User: The target is an Sm domain-containing protein from Sulfolobaceae: MSDAKIVLENLLDKSILIIVRWDIRIKGTLKGFDNHLNVLLTDAEEIIDETKSRKLGTIVIRGDSITYIYAVE

The starting antibody Fv, numbered sequentially along each chain: VH: EVQLVESGGDLVKPGGSLKLSCAASRFSTKFFYMSWVRQTPDKRLEWVATIDLDGSEKYYPDSVKGRFTISRDNAKNTLYLQMSSLRSEDTAMYYCARKFAGAMSYWGQGTSVTVSS VL: DVVMTQTPLSLPVSLGDQASISCRSSQSLVLFHGTYGLHWYLQKPGQSPKVLMYKAPYRASGVSDRFSGSGSGTDFTLKISRVEAEDLGVYFCSQNLEMKHTFGAGTKLELK

This is the structural model for those sequences.
Amino acid sequence: MSDAKIVLENLLDKSILIIVRWDIRIKGTLKGFDNHLNVLLTDAEEIIDETKSRKLGTIVIRGDSITYIYAVE
Amino acid sequence: EVQLVESGGDLVKPGGSLKLSCAASRFSTKFFYMSWVRQTPDKRLEWVATIDLDGSEKYYPDSVKGRFTISRDNAKNTLYLQMSSLRSEDTAMYYCARKFAGAMSYWGQGTSVTVSS
Amino acid sequence: DVVMTQTPLSLPVSLGDQASISCRSSQSLVLFHGTYGLHWYLQKPGQSPKVLMYKAPYRASGVSDRFSGSGSGTDFTLKISRVEAEDLGVYFCSQNLEMKHTFGAGTKLELK
């Protein structure tokens, strides 16, 4: 079992921050993932700058676009 | 306030080498893509390098690829640009920049590099 | 490479005028869901560039609401509703597709 899947299982239902390529930052609640590390986020928001965000709702982010995943404290 | 301070700019002869440094303060570099951008004497801006958070991926335009190497030391909160095989067209003010959300969100004051015989 | 074309290169104004600066890209800058890889910077005389607008319409912190950004795809516009002395300088657009950046040639906003 890959360590990445174990980490993601521990993050289910938690708020996370994802950095995708292009340095785009998306936060949301992790609701699921698959074997390709595609992730399902609810209540997702794109972070526009250090003070603003915009709502995206429920989205899937392709695993091949993800560079970093962080838990939000 | 975020602060970036570049150093190491100098006058060098064509074919020479130079290493630039950028000391960051009031933020931790390990959470950000970092870049070098240069401004040539005609005032045009040219991106020259970007490095990801841990240094595993580095990006360059064709104009400097193979000659410039970006690196970072997150423990020292410092970014570097190693330049070699310098040409007269590399003459510029070199800025260190922190990226956020795809943009160069903060820029240093720059360090001047002149490549001349 | 993505080519960024700014017009005009020089924009003489009187204080209080409206100003409009165009930036056109050789490729679509759509990243996803109404998000554009297009940013604006202002370089005031004797200073480093500073981010002015993120992702086309979003003003950076501290930027006056006299500035507005618009556009989509390949055509983008920066407008200043009423030019003040502190707005003078060179405006650059840039793109960041695939972690590569290119800048427009700049538009110098200057007094007539």
């Amino acid at each position: 079992m890959s360590d990445a899947k174990i980490v993601l299982e521990n993050l289910l239902d938690k708020s996370i921050l994802i950095i995708v390529r292009w340095d785009i930052r998306i936060k949301g609640t992790l609701k699921g993932f698959d074997n390709h590390l595609n992730v399902l986020l609810t209540d997702a928001e794109e972070i526009i700058d250090e003070t603003k965000s915009r709502k995206l709702g429920t989205i899937v982010i392709r695993g091949d676009s993800i560079t970093y995943i962080y838990a939000v404290e | 306030e975020v602060q970036l301070v570049e150093s190491g700019g100098d006058l060098v002869k064509p074919g020479g080498s130079l290493k630039l440094s950028c000391a960051a303060s009031r933020f931790s570099t390990k959470f950000f893509y970092m870049s070098w951008v240069r401004q040539t004497p005609d005032k045009r801006l040219e991106w020259v390098a970007t490095i990801d958070l841990d240094g595993s991926e580095k990006y360059y335009p064709d104009s400097v690829k193979g000659r410039f190497t970006i690196s970072r030391d997150n423990a020292k909160n410092t970014l570097y640009l190693q330049m070699s095989s310098l040409r007269s067209e590399d003459t510029a003010m070199y800025y260190c920049a922190r990226k956020f959300a795809g943009a160069m969100s903060y820029w240093g004051q720059g360090t001047s590099v002149t490549v001349s015989s | 490479d993505v080519v960024m074309t700014q017009t005009p290169l020089s924009l003489p104004v009187s204080l209080g005028d409206q100003a409009s600066i165009s930036c056109r890209s050789s490729q679509s800058l759509v990243l996803f869901h109404g998000t554009y890889g297009l940013h604006w910077y202002l370089q005031k005389p004797g200073q480093s560039p500073k981010v002015l607008m993120y992702k086309a319409p979003y003003r950076a912190s501290g930027v006056s609401d006299r500035f507005s950004g618009s556009g989509s795809g390949t055509d983008f516009t920066l407008k200043i509703s009423r030019v003040e002395a502190e707005d003078l300088g060179v405006y650059f657009c840039s793109q960041n597709l695939e972690m590569k950046h290119t800048f427009g040639a700049g538009t110098k906003l200057e007094l007539k």

All structures and effects here are computed, not determined by experiment.

Heavy Phe100 in CDR-H3 packs against target Arg25, Ile47, Asp49 and Glu50; light Gly34 in CDR-L1 grazes target Arg54. True or false: heavy F100V with light G34R weakens predicted binding.

Advisor: True, and no reliable pose emerges. Valine may be too short, or arginine repelled by target Arg54. The starting design remains the template, our best so far.

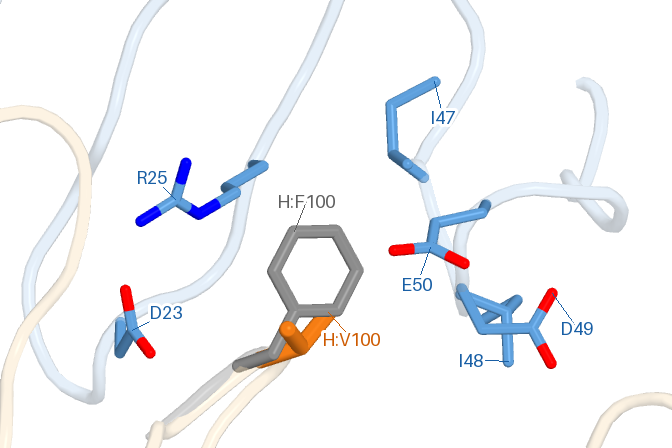
Heavy F100V near target Arg25 and Asp49, with old side chains gray, new orange and target residues blue. Only one of the repeated predictions is pictured each time, with dashes for its possible hydrogen bonds; the text goes by what most predictions agree on, which may be fewer bonds.

User: Light Phe32 packs against target Ile24 and Glu46; light Thr35 hydrogen-bonds to target Glu46 and Arg54. True or false: heavy F100L with light F32Q and T35N changes predicted binding little.

Advisor: False; it deteriorates, without a dependable pose. Removing two aromatic rings may cost too much packing.

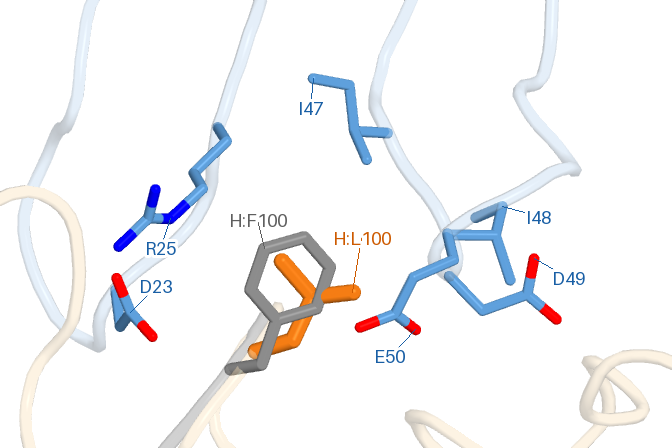
Heavy F100L near target Arg25 and Asp49.

User: Heavy Tyr33 rests against target Asp23, heavy Asp54 hydrogen-bonds to target Tyr68, and light Asn96 to target Trp22's backbone. Do heavy Y33A and D54E with light G34E and N96D loosen the hold?

Advisor: Yes, the predicted hold is reduced. With the pose uncertain, no single edit can be blamed.

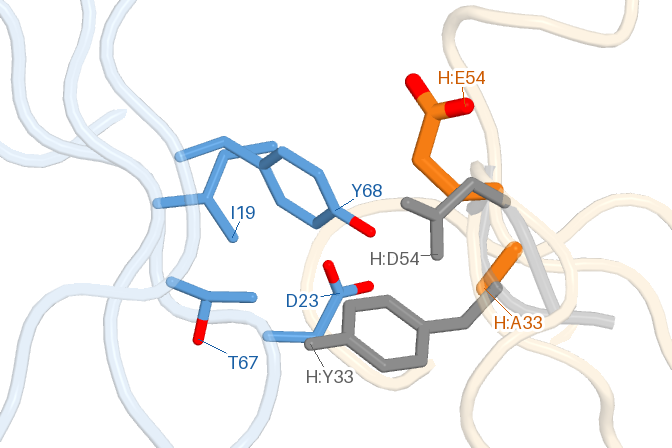
Heavy Y33A and D54E near target Asp23 and Tyr68.

User: True or false: with just heavy Y33G and light G34S, the variant binds less well than the template.

Advisor: True, as modelled, again without a trustworthy pose. Heavy Tyr33's ring may matter, or light Gly34's flexibility; neither is changed alone.

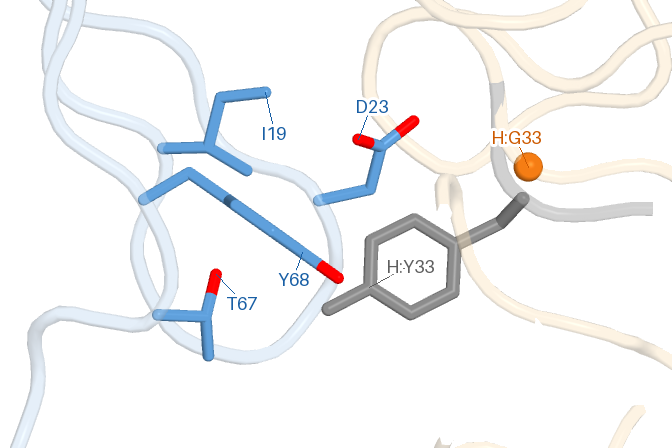
Heavy Y33G near target Asp23.

User: Heavy Asp52 in CDR-H2 hydrogen-bonds to target Tyr68. True or false: heavy D52N with F100L changes predicted binding little.

Advisor: True, so the template stays. Asparagine keeps the bond, and leucine retains most of the packing, missing target Ile47. Both seem adequate substitutes.

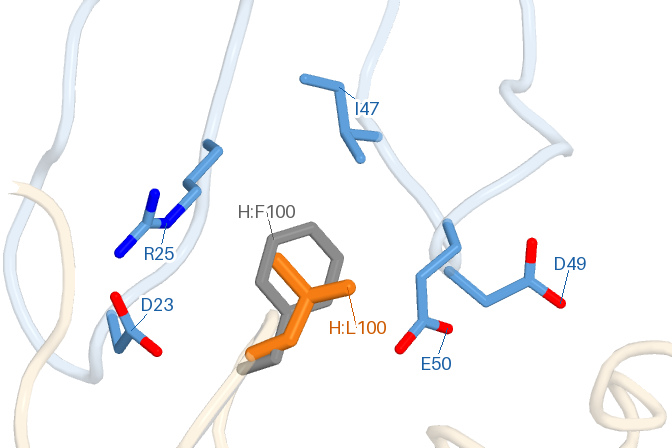
Heavy F100L near target Arg25 and Ile47.

User: Heavy Lys99 only brushes target Asp23. Does heavy K99Q with D52N reduce the hold?

Advisor: No, the predicted hold is about the same, and the template stands. Glutamine stays peripheral and asparagine still bonds to target Tyr68, suggesting neither charge is essential.

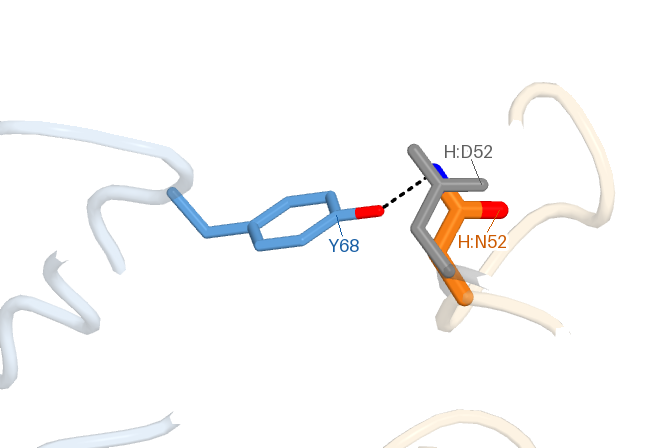
Heavy D52N beside target Tyr68.

User: Heavy Ala101's backbone bonds to target Asp23; light framework Tyr54 packs against target Asp49. True or false: heavy A101S with light Y54R weakens binding.

Advisor: False; predicted binding improves, making this the template. Serine adds a hydrogen bond to target Ile47's backbone, and arginine lies against target Ile48 and Asp49. The extra bond, positive charge beside an acidic stretch, or both may help.

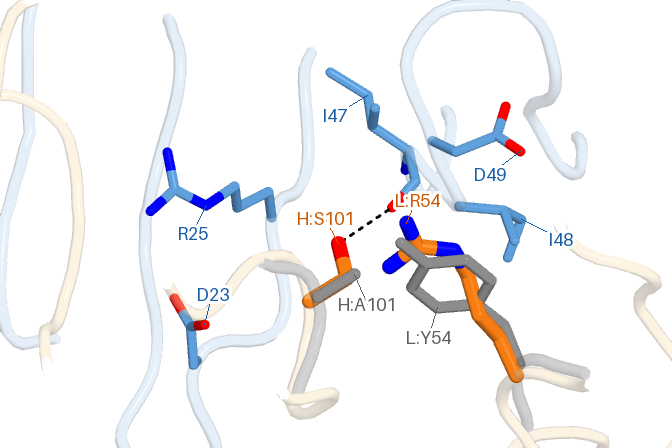
Heavy A101S and light Y54R near target Ile47, Ile48 and Asp49.

User: Light Val30 has no steady contact; light Phe32 now touches target Ile24 and Leu56. True or false: light V30L and F32Q with heavy D52N and F100L change predicted binding little.

Advisor: False; it deteriorates. Light Leu30 remains uninvolved, and light Gln32 merely skims target Ser65. The heavy pair was tolerated earlier, so lost hydrophobic packing at light 32 is the likelier cause.

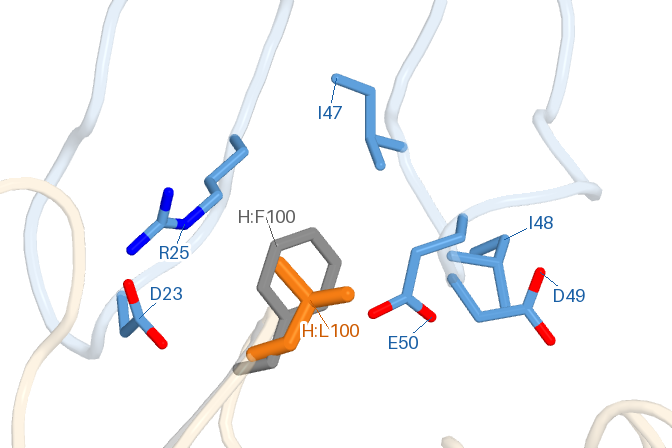
Heavy F100L near target Arg25 and Asp49.

User: Light His33 bonds through its backbone to target Arg54. Do light F32R, H33F and T35S with heavy F100L loosen the hold?

Advisor: No, the predicted hold becomes firmer, and all four join the template. Light Phe33 nestles among target Val20, Ile24, Ile26, Leu56 and Ile59, plausibly more than replacing the ring lost next door. Light Arg32 touches target Val20, light Ser35 keeps the bond to target Glu46, and light Arg54 gains a salt bridge to target Asp49.

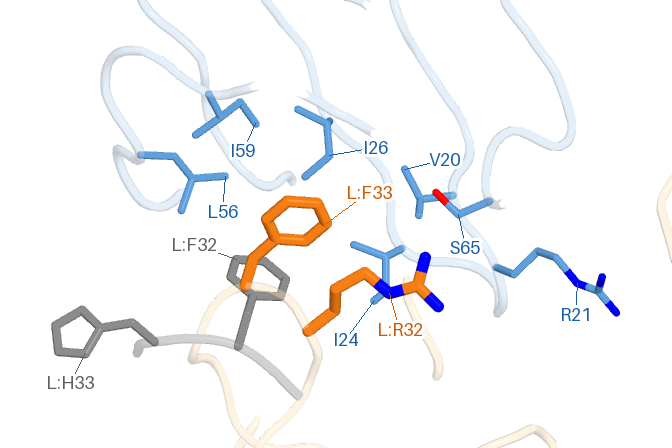
Light H33F and F32R near target Val20, Ile24 and Leu56, with the old binder overlaid on the new pose.

User: Heavy Phe32 grazes target Arg25; light Met99 in CDR-L3 packs against target Trp22. True or false: heavy F32Y and K99V with light M99G weaken binding.

Advisor: False; the variant is predicted to bind better and becomes the template. All three new residues make only marginal contact, but heavy Tyr59 gains a hydrogen bond to target Trp22. Removing methionine may let that tryptophan settle differently.

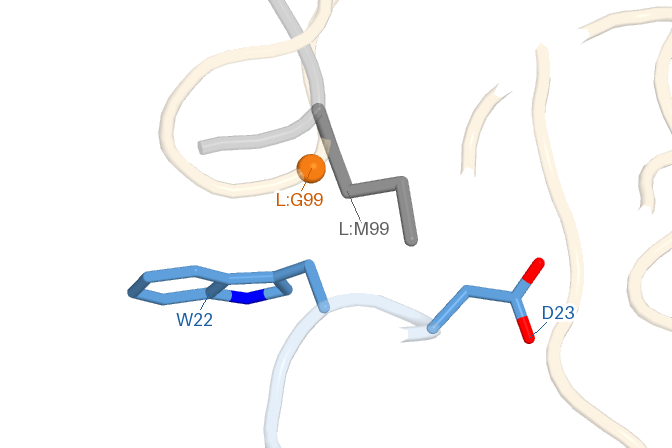
Light M99G near target Trp22.

User: Heavy Gly102's backbone bonds to target Asp23; light Ala60 brushes target Asp49. True or false: heavy G102W with light A60Q changes predicted binding little.

Advisor: False; it deteriorates sharply. Tryptophan packs against target Trp22 and Asp23, and glutamine bonds to target Glu50, but light Arg54 loses its salt bridge. The bulk may strain a closely fitted CDR-H3.

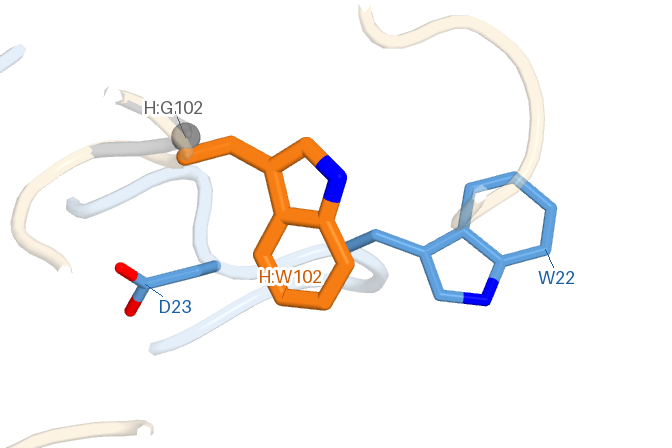
Heavy G102W near target Trp22 and Asp23.

User: Heavy Phe31's backbone bonds to target Arg25. Light Phe33 covers the hydrophobic patch, light Tyr58 touches target Ile48 and Lys52, and light Glu98 touches target Trp22. Does heavy F31W with light F33L, Y58D and E98V reduce the hold?

Advisor: Yes, greatly, in the predictions. Leucine misses target Val20, Leu56, Ile59 and Ile61, while aspartate loses target Lys52. Heavy Trp31 and light Val98 keep their predecessors' contacts, so the missing rings are the likelier explanation.

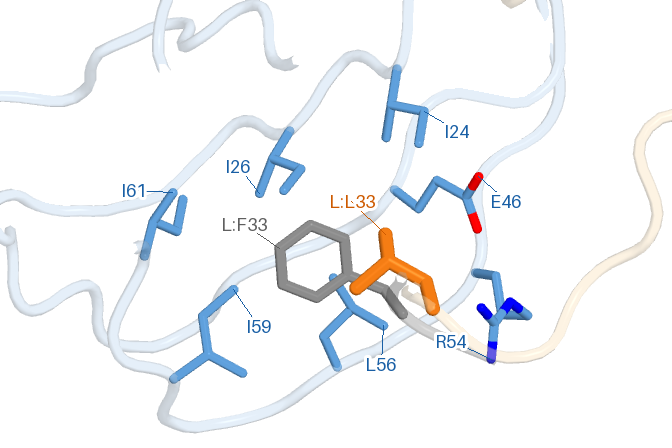
Light F33L near target Ile24, Leu56, Ile59 and Ile61.

User: Light Ser35 bonds to target Glu46, and light Arg59's backbone to target Lys52. True or false: light S35Q, R59N and E98F weaken binding.

Advisor: True; predicted binding is far weaker. Both bonds persist and phenylalanine touches target Trp22, but heavy Glu57's salt bridge to target Arg21 and heavy Tyr59's bond to target Trp22 disappear. The larger side chains may displace their neighbors.

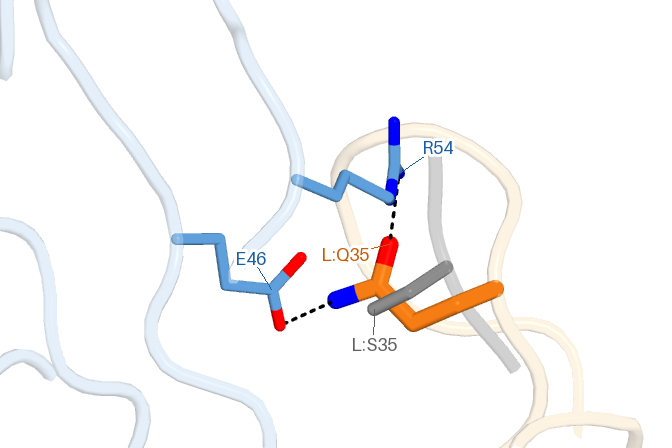
Light S35Q near target Glu46 and Arg54.

User: Light Lys55 in CDR-L2 forms a salt bridge with target Glu46; light Gly99 hardly reaches target Trp22. True or false: light K55V and G99M change predicted binding little.

Advisor: False; it deteriorates. Valine trades the bridge for packing against target Ile48. Methionine returns to target Trp22, while heavy Glu57 loses its bridge and heavy Tyr59 its contacts there. Either lost charge pairing or crowding could be responsible.

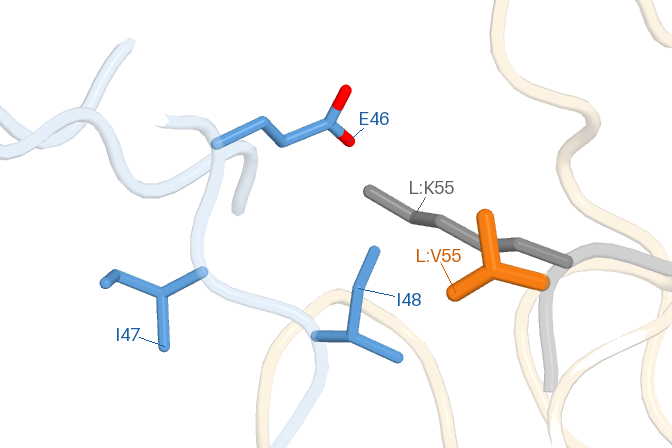
Light K55V near target Glu46 and Ile48.

User: Heavy Val99 skims target Asp23; heavy Leu100 packs against target Arg25 and Asp49. Do heavy V99L and L100I with light Y58F loosen the hold?

Advisor: No, the predicted hold barely changes, so the template stays. Leucine remains peripheral, and isoleucine keeps only target Asp49. Phenylalanine retains target Ile48 and Lys52 and adds target Arg54, suggesting the hydroxyl is dispensable.

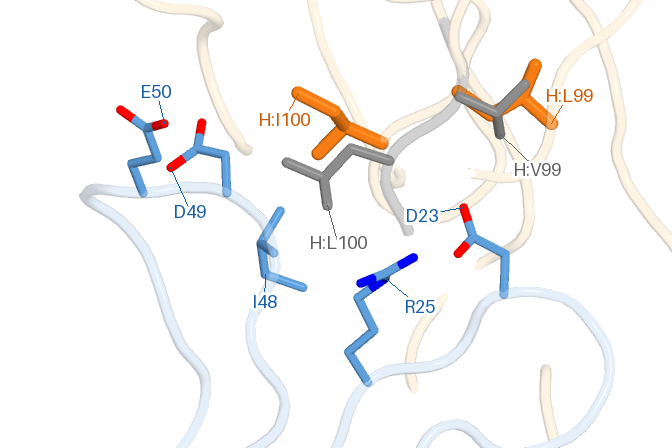
Heavy L100I and V99L near target Asp23, Arg25 and Asp49.

User: True or false: with heavy F31E and light Y58L and G99W, the variant binds less well than the template.

Advisor: True, by a wide predicted margin. Glutamate keeps the backbone bond to target Arg25, but leucine loses target Lys52. Tryptophan meets target Trp22, and heavy Glu57's bridge vanishes again. A missing ring at light 58 and crowding at light 99 would both fit earlier results.

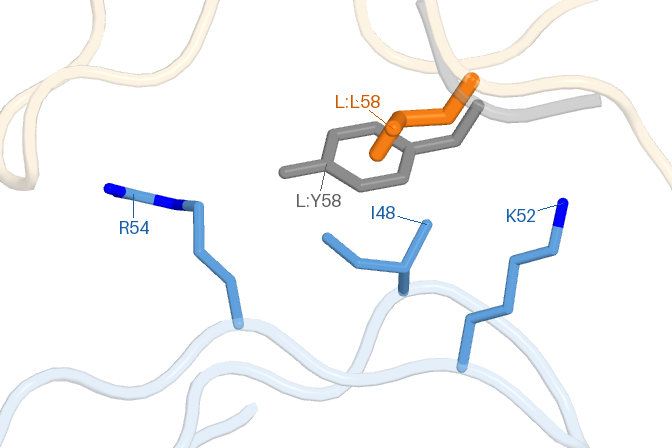
Light Y58L near target Ile48 and Lys52.

User: Which design is best overall?

Advisor: The template carrying heavy F32Y, K99V, F100L and A101S with light F32R, H33F, T35S, Y54R and M99G. It has a confident pose and is predicted to bind far better than the start: VH: EVQLVESGGDLVKPGGSLKLSCAASRFSTKFYYMSWVRQTPDKRLEWVATIDLDGSEKYYPDSVKGRFTISRDNAKNTLYLQMSSLRSEDTAMYYCARVLSGAMSYWGQGTSVTVSS VL: DVVMTQTPLSLPVSLGDQASISCRSSQSLVLRFGSYGLHWYLQKPGQSPKVLMRKAPYRASGVSDRFSGSGSGTDFTLKISRVEAEDLGVYFCSQNLEGKHTFGAGTKLELK

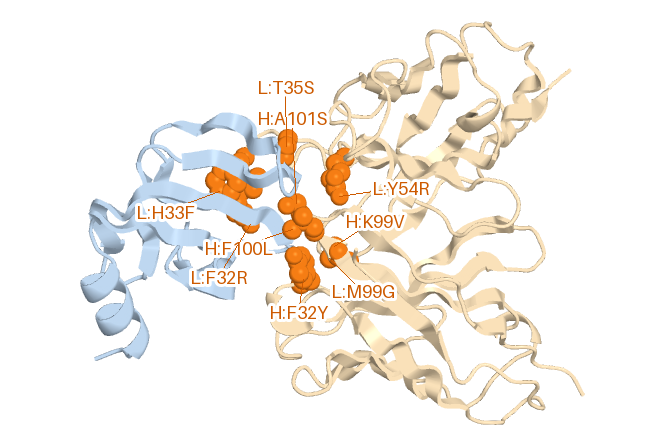
The final complex, target pale blue and binder pale orange, with changed side chains as orange spheres.

User: What does this target want from a binder?

Advisor: Since edits always come in groups, individual preferences are inferences. The predictions favor phenylalanine at light 33 on the target's hydrophobic patch around Ile24 and Leu56, and an aromatic ring at light 58 against target Ile48 and Lys52. They favor positive residues at light 54 and 55 facing target Asp49 and Glu46, and small hydroxyl-bearing ones at light 35 and heavy 101.

On the heavy chain, they favor keeping Tyr33 against target Asp23, Glu57 paired with target Arg21, Tyr59 on target Trp22, and a hydrogen-bonding residue at 52 for target Tyr68. Heavy 100 accommodates phenylalanine, leucine or isoleucine.

They argue against bulk at heavy 102 and light 99 and against removing rings without replacing their packing. Light Gly34 is best left alone, since every variant changing it loses a reliable pose.